A minibinder against a DUF504 domain-containing protein

We start with a helical minibinder of 78 residues, which lays its first two helices across a DUF504 domain-containing protein from Flavobacteriales. All the structures here are modeled, and every effect on binding is a computed estimate that no experiment has checked.

The target sequence is: MDKLATPVLISKESVAGLRFPAEAISRSREEQKILMDKLKDATTLGNIEHNKCRIIFSDDEGLKMVETTIWATGEKNIVLKHGMTIPIHRIVDVNIYAG

The starting design is: SLKKRAVELQDEMSDSIEKLVEESKKKAGTEEGKRLYENYKAALKAMNEANPSFLAFVEEMEDEGLLKRLVKFMEANQ

Structure prediction before any mutation:
Amino acid sequence: MDKLATPVLISKESVAGLRFPAEAISRSREEQKILMDKLKDATTLGNIEHNKCRIIFSDDEGLKMVETTIWATGEKNIVLKHGMTIPIHRIVDVNIYAG
Amino acid sequence: SLKKRAVELQDEMSDSIEKLVEESKKKAGTEEGKRLYENYKAALKAMNEANPSFLAFVEEMEDEGLLKRLVKFMEANQ
């Protein structure tokens, strides 16, 4: 489990082919709340302002990232532009690009 | 122009979900079809759970028609 690897940039269309471990990325309750708040903010800004975000996550191969908008943030999954999903328990961070 | 943005977003989301459903049906019985089906289920569940954040935006625009169409589309594709 190498937390320092450089994320591999992939397209949002490639996300459907990924496999995600059931094991959650370790984080405190506070870190989880911060992540959820960031995901909800990114969803709102992307839907209103067209702002893209960078979503960093870890699948079974390691650290990856996509740059897109988030259409929805549910309890366990986010929905990316065009309908692909990422399980939140595998999300490391999300960065919102200010316009 | 928030109403126009919301309509455009709803149309884009509806179109994308319809495409996912069609691709899943065309590839039924394959590994790719299984992955698309699981993605489709996860997307619908997440959209339903997130309705307050997206639907609150739509409700602020006072466009009940847009909201009804989105909900109806999601229910029809469950």

On the binder's first helix, Leu9, Glu12, Met13 and Ser16 gather around the target's Trp71, while Arg5 hydrogen bonds to target His50 and the backbone of Asn47. The second helix rests Ala42, Ala43, Ala46 and Ala50 against the target's strands, with Asn39 and Glu49 hydrogen bonding to the target on either side. This is our working design, and mutations are carried forward only when they improve on it.

The first design is Ala43→Asn + Phe54→His, and predicted affinity falls sharply. Ala43 sat against target Val79, while Phe54 only grazed target Asn47. A larger, polar side chain may suit that valine poorly, but the mutant cannot be placed reliably, so its contacts are unknown.

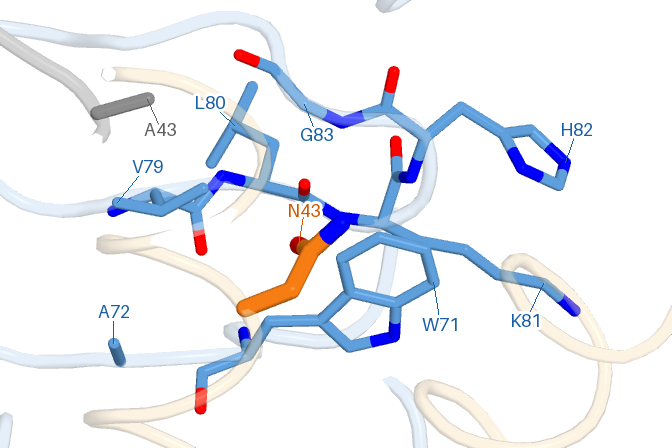
Ala43→Asn is overlaid on the earlier pose near target Trp71, Val79 and Gly83, with the old side chain gray, the new one orange and target residues blue. Only one of the repeated predictions is pictured each time, with dashes for its possible hydrogen bonds; some don't hold up in repeat predictions, and the text doesn't count them.

With Ala42→Asn + Phe54→Trp, predicted affinity is essentially unchanged. Asn42 keeps the alanine's contact with target Thr85 and also reaches target Asn77, while Trp54 finds no lasting partner. Position 42 seems to have spare room, but the pair is not kept.

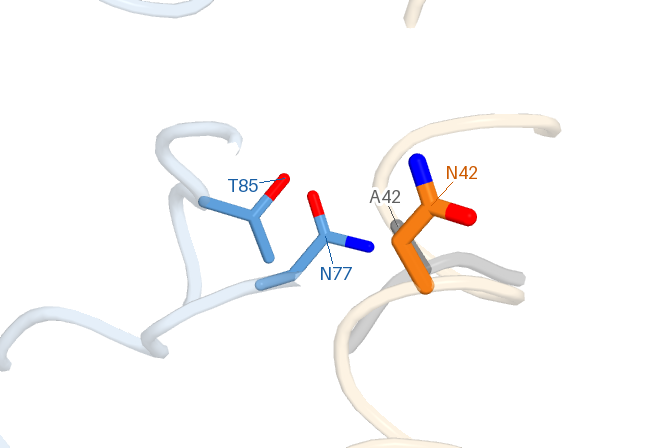
Ala42→Asn is shown beside target Asn77 and Thr85.

Arg5→Ile + Glu12→Tyr + Ala46→Glu is predicted to destabilize the complex greatly. Isoleucine cannot make the arginine's side-chain hydrogen bonds, tyrosine adds bulk beside target Trp71, and glutamate brings a charge to where alanine met target Asn77. With no dependable pose, any of these could be responsible.

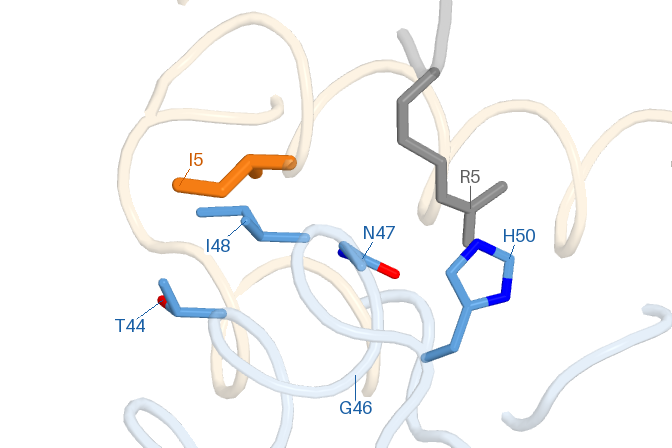
Arg5→Ile is laid onto the earlier pose near target Asn47, Ile48 and His50.

Next comes Ala43→Ser + Ala46→Leu + Ala50→Ile, for which predicted affinity drops steeply. The alanines touched target Val79, Asn77 and Ala72, respectively, and no clear binding mode survives their replacement. Small side chains let a helix approach a sheet closely, so the branched hydrophobic ones may hold it away.

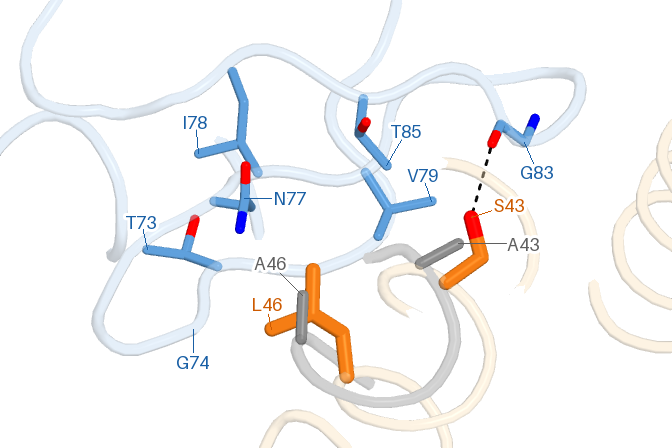
Ala46→Leu and Ala43→Ser appear with target Gly74, Asn77 and Val79.

Lys25→Glu + Gln78→Asn leaves predicted affinity about where it was. Neither position has a persistent contact with the target before or after, which fits the indifference even to a charge reversal. The working design stays the same.

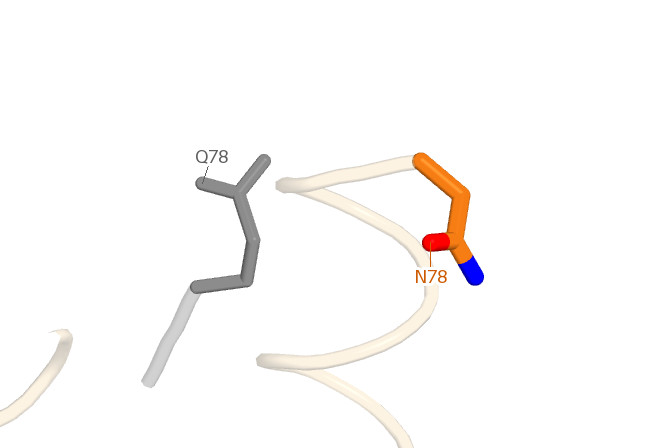
Gln78→Asn is shown with the old binder laid onto the new pose and no target residue close enough to draw.

For Leu20→Tyr + Glu49→Tyr, predicted affinity falls a long way. Leu20 lay against target Gly83 and Met84. The binder's Glu49 hydrogen bonded to the backbone of target Glu75, despite their like charges. The aromatic rings may fit these sites badly or cost that bond, though the new pose is too uncertain to tell.

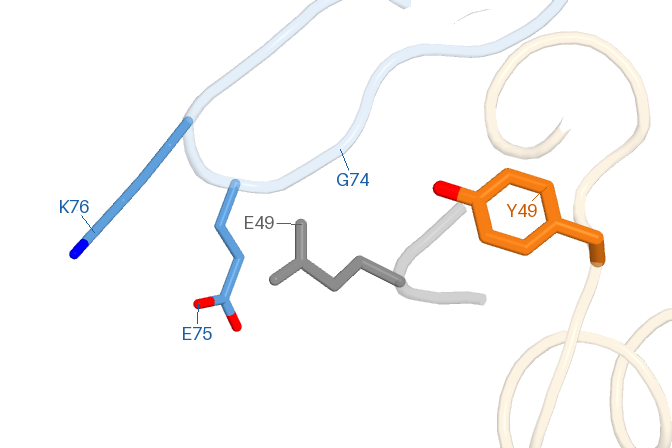
Binder Glu49→Tyr is superimposed on the earlier pose beside target Gly74, Glu75 and Lys76.

Ala50→Leu + Phe54→Met is predicted to destabilize the complex severely, and no settled arrangement emerges. Phe54 had little contact to lose, whereas Ala50 sat directly on target Ala72. Crowding at position 50 is therefore plausible, although the pair does not isolate it.

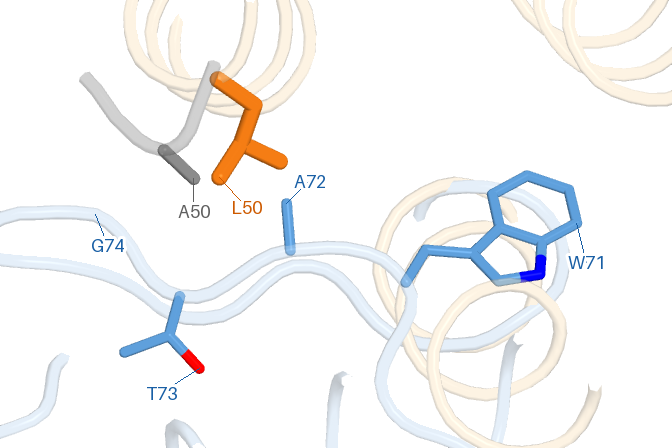
Ala50→Leu is placed on the earlier pose among target Trp71, Ala72, Thr73 and Gly74.

When the mutations are Met13→Ile + Met47→Ile + Ala50→His, predicted affinity plunges. The methionines covered target Trp71 and Val79, respectively. Isoleucine is shorter and branches near the backbone, so it may not mold to those surfaces, and histidine again enlarges the residue facing target Ala72. There is no trustworthy pose to check this against.

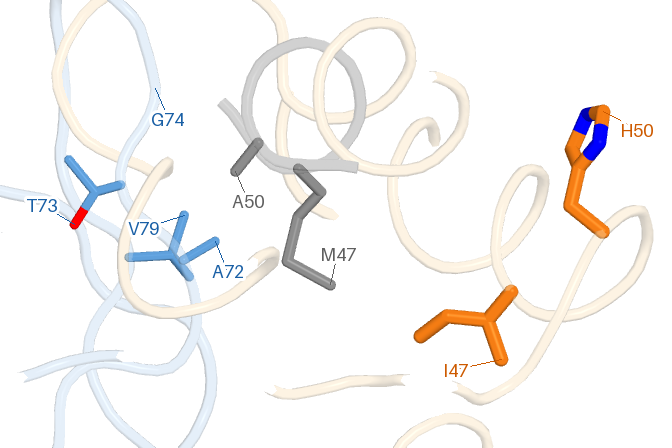
Ala50→His and Met47→Ile are overlaid on the earlier pose near target Ala72 and Val79.

Leu9→Pro + Arg35→Lys + Asn39→Tyr brings a large fall in predicted affinity and leaves the binder's placement unresolved. Leu9 touched target Asn47 and Trp71, Arg35 hydrogen bonded to the backbone of target Ala16, and Asn39 bonded to target Gly83 and Thr85. Proline tends to break helices, and tyrosine cannot copy an amide's bonding pattern, so both fold and interface may suffer.

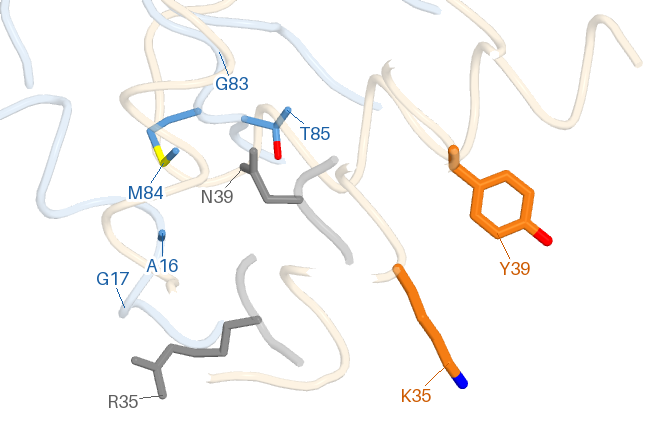
Asn39→Tyr and Arg35→Lys are laid onto the earlier pose with target Ala16, Gly17, Gly83 and Thr85.

With Arg5→Ser + Glu49→Tyr, the complex is predicted to be far less stable. The original residues hydrogen bonded to separate parts of the target, Arg5 at Asn47 and His50, and Glu49 at Glu75. Serine probably lacks the reach to replace arginine, but the new contacts cannot be read with confidence.

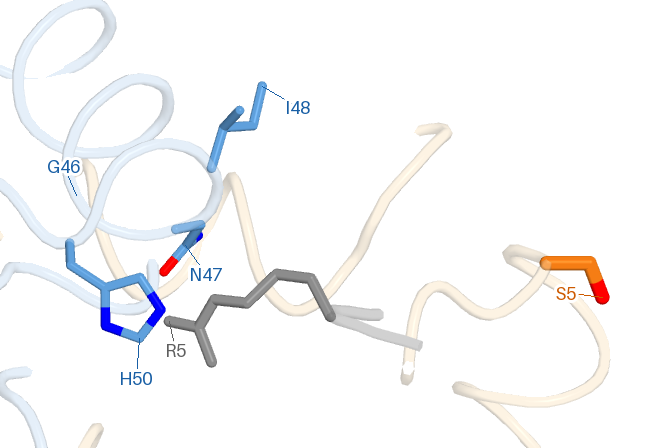
Arg5→Ser is set on the earlier pose near target Asn47 and His50.

Now take Met13→Trp + Ala46→Leu. Predicted affinity falls heavily, and the binder finds no definite seat. A rigid ring replaces the flexible chain on target Trp71, and leucine offers nothing to the polar groups of target Asn77. Either mismatch could matter.

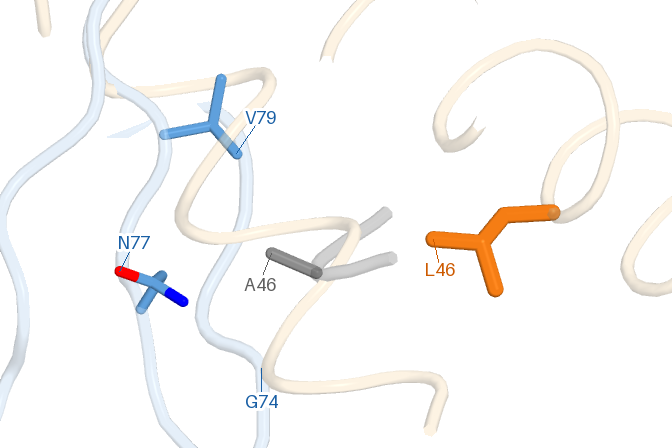
Ala46→Leu is overlaid on the earlier pose beside target Gly74, Asn77 and Val79.

Glu49→Ala + Phe54→Leu is predicted to destabilize the complex strongly, with no reliable pose. Alanine removes the like charge near target Glu75, but also the side chain that lay along target Gly74 and Glu75. That contact may be worth more than the repulsion costs, though the loss of the ring at 54 could contribute.

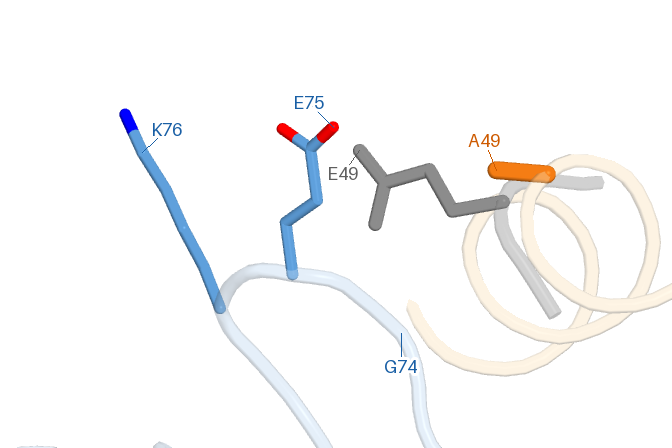
Binder Glu49→Ala is placed on the earlier pose next to target Gly74, Glu75 and Lys76.

After Glu12→Tyr + Asn39→Tyr, predicted affinity is much lower. Glu12 leaned on target Trp71, and Asn39 bonded to the target's backbone at Gly83 and Thr85 and to the Thr85 side chain. Losing a compact group that both donates and accepts hydrogen bonds is a plausible cause, but the mutant's placement is uncertain.

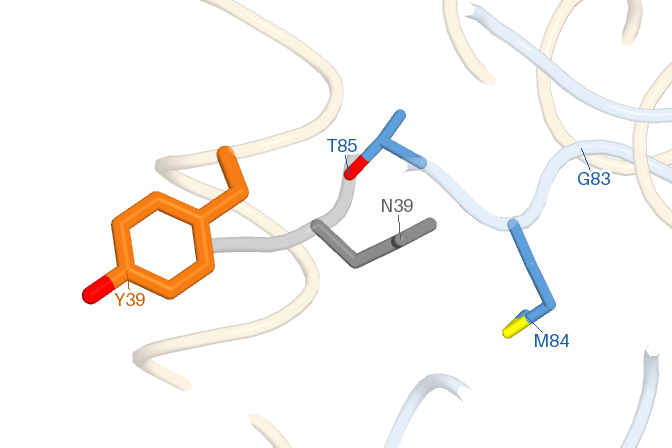
Asn39→Tyr is superimposed on the earlier pose at target Gly83, Met84 and Thr85.

With Met13→Arg + Ala46→Asn + Gln78→Asn, predicted affinity rises sharply, and this becomes the working design. Arg13 still lies on target Trp71, an arrangement that suits a positive charge and an aromatic ring, and adds a hydrogen bond to target Asn47. Asn46 keeps the contact with target Asn77, bonds to its backbone and reaches target Gly74. Position 78, previously free, now bonds through its backbone to target His82.

The whole pose also shifts. Binder Ile17 meets target Trp71 and Gly83, and binder Tyr40 meets Gly83 too, while Arg5 gives up its hydrogen bonds and Leu9 leaves target Asn47. The gain belongs to the three mutations together.

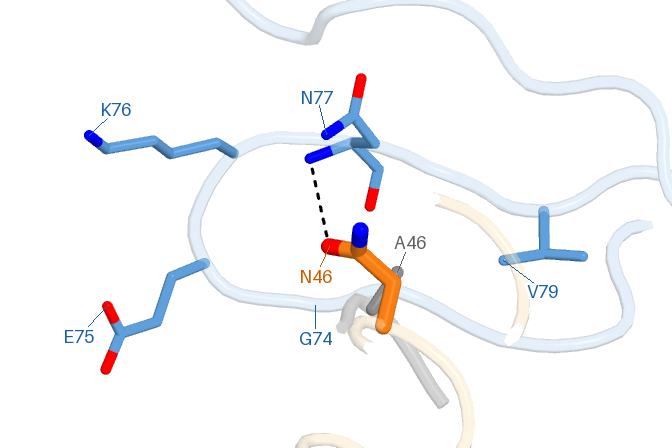
Ala46→Asn is shown with target Gly74, Glu75, Asn77 and Val79.

On this new background, Gln10→Met + Tyr40→Thr makes predicted affinity fall steeply. Gln10 only brushed target Trp71, but Tyr40 covered target Gly83 and Met84. Glycine leaves backbone exposed for a flat ring to rest on, and threonine may be too small to substitute. No convincing pose is available to confirm that.

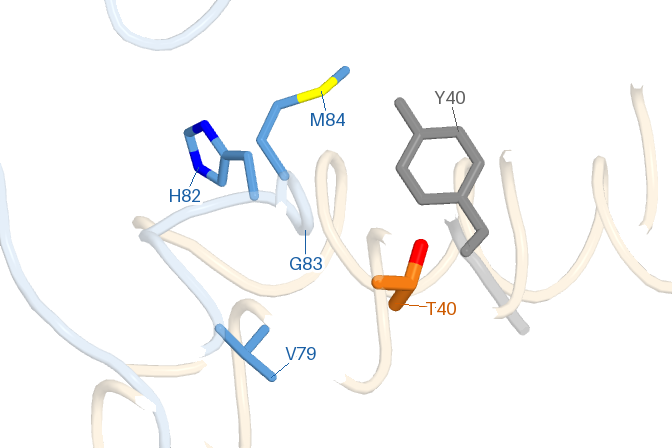
Tyr40→Thr is laid onto the earlier pose near target His82, Gly83 and Met84.

Arg13→Asn + Met61→Phe is predicted to destabilize the complex greatly, leaving its geometry unclear. Asparagine lacks the length and charge that arginine brought to target Trp71 and Asn47, while phenylalanine stiffens a side chain that touched target Ile48. Their effects cannot be separated.

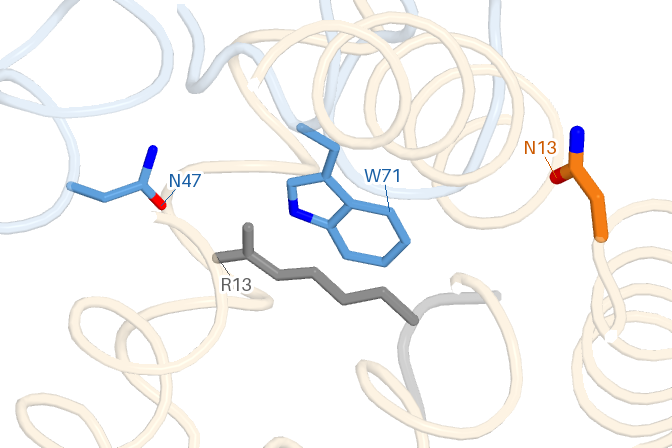
Arg13→Asn is overlaid on the earlier pose with target Asn47 and Trp71.

Ala42→Val + Met61→Leu is predicted to stabilize the complex, and both mutations join the working design. Valine settles against target Asn77 and Thr85, which alanine only skimmed in this pose, while Leu61 loses the methionine's contact with target Ile48. Elsewhere, the binder's own Asn77 gains hydrogen bonds to target Thr69 and Trp71, Arg13 loses its bond to target Asn47, and binder Leu70 leaves target Asn47 and Ile48. Valine may fill a gap, but asparagine reached the same neighbors earlier without a net gain, so those contacts alone do not explain the result.

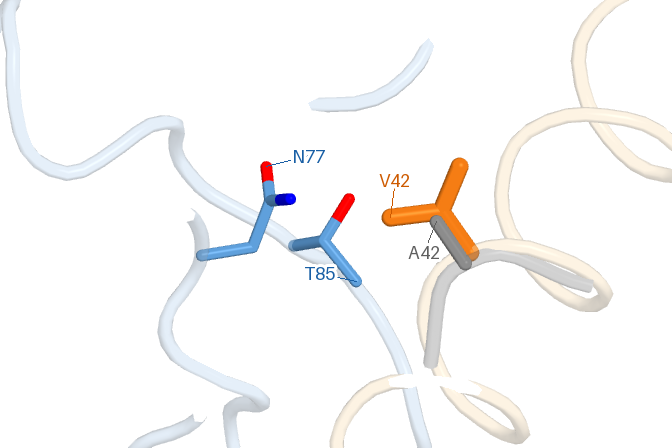
Ala42→Val appears beside target Asn77 and Thr85.

For Asn39→Thr + Met47→Ile, predicted affinity falls far below that of the working design. Asn39 held its hydrogen bonds to target Gly83 and Thr85, and Met47 spanned target Trp71, Ala72 and Val79. Both replacements are shorter and branch near the backbone, so they may fail to reach, though no firm pose shows it.

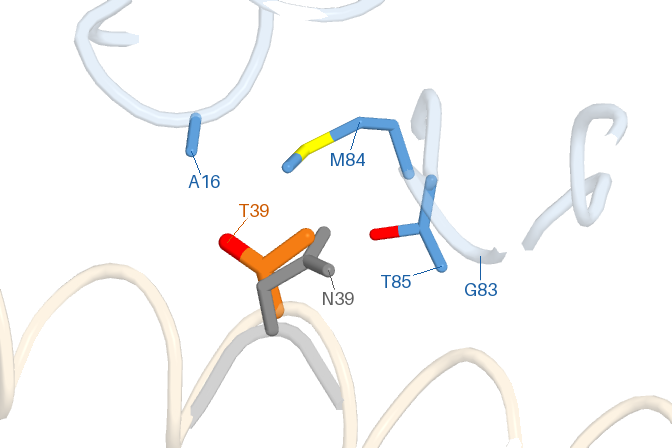
Asn39→Thr is set on the earlier pose near target Gly83, Met84 and Thr85.

The best design overall carries Met13→Arg + Ala42→Val + Ala46→Asn + Met61→Leu + Gln78→Asn. Its predicted affinity is far above the starting design's, and its interface is modeled with confidence.

Its sequence is: SLKKRAVELQDERSDSIEKLVEESKKKAGTEEGKRLYENYKVALKNMNEANPSFLAFVEELEDEGLLKRLVKFMEANN

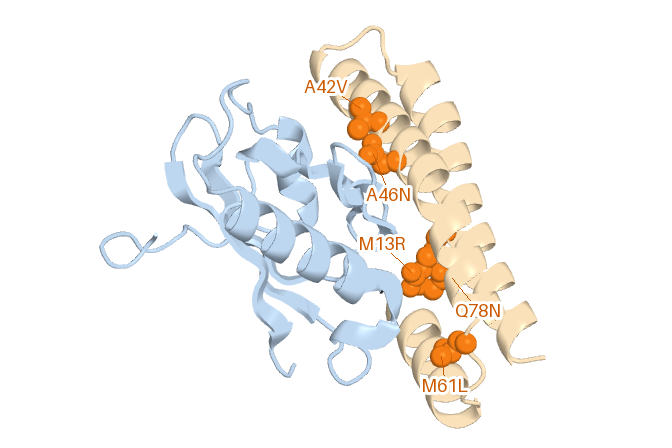
The whole final complex has the target in pale blue and the binder in pale orange, with side chains that differ from the start as orange spheres.

So what does this target want? The predictions favor a binder that surrounds target Trp71, with a long arginine at 13, hydrophobic Ile17, flexible Met47, and Gln10 bonding to the tryptophan's backbone. Along the strands they favor asparagines at 39 and 46 that hydrogen bond to the target's backbone, a ring at 40 over target Gly83 and Met84, a modest valine at 42, and alanines at 43 and 50. Binder Glu49 keeps its bond to the backbone of target Glu75 despite the shared charge. Binder Phe54, Phe57, Leu70 and Phe73 cover the target surface around Thr44 and Ile48, supported by a salt bridge from binder Arg69 to target Glu49 and by hydrogen bonds from binder Asn77.

The predictions disfavor designs with bulk at 50, polar residues at 43, leucine or glutamate at 46, or isoleucine, tryptophan or asparagine at 13, as well as those that give up Asn39, Tyr40, Met47 or Glu49. Because every mutation came with others, these preferences are inferred from combinations. Together they point to small side chains where the helix lies close, amides where the target offers its backbone, and long, adaptable side chains around its tryptophan.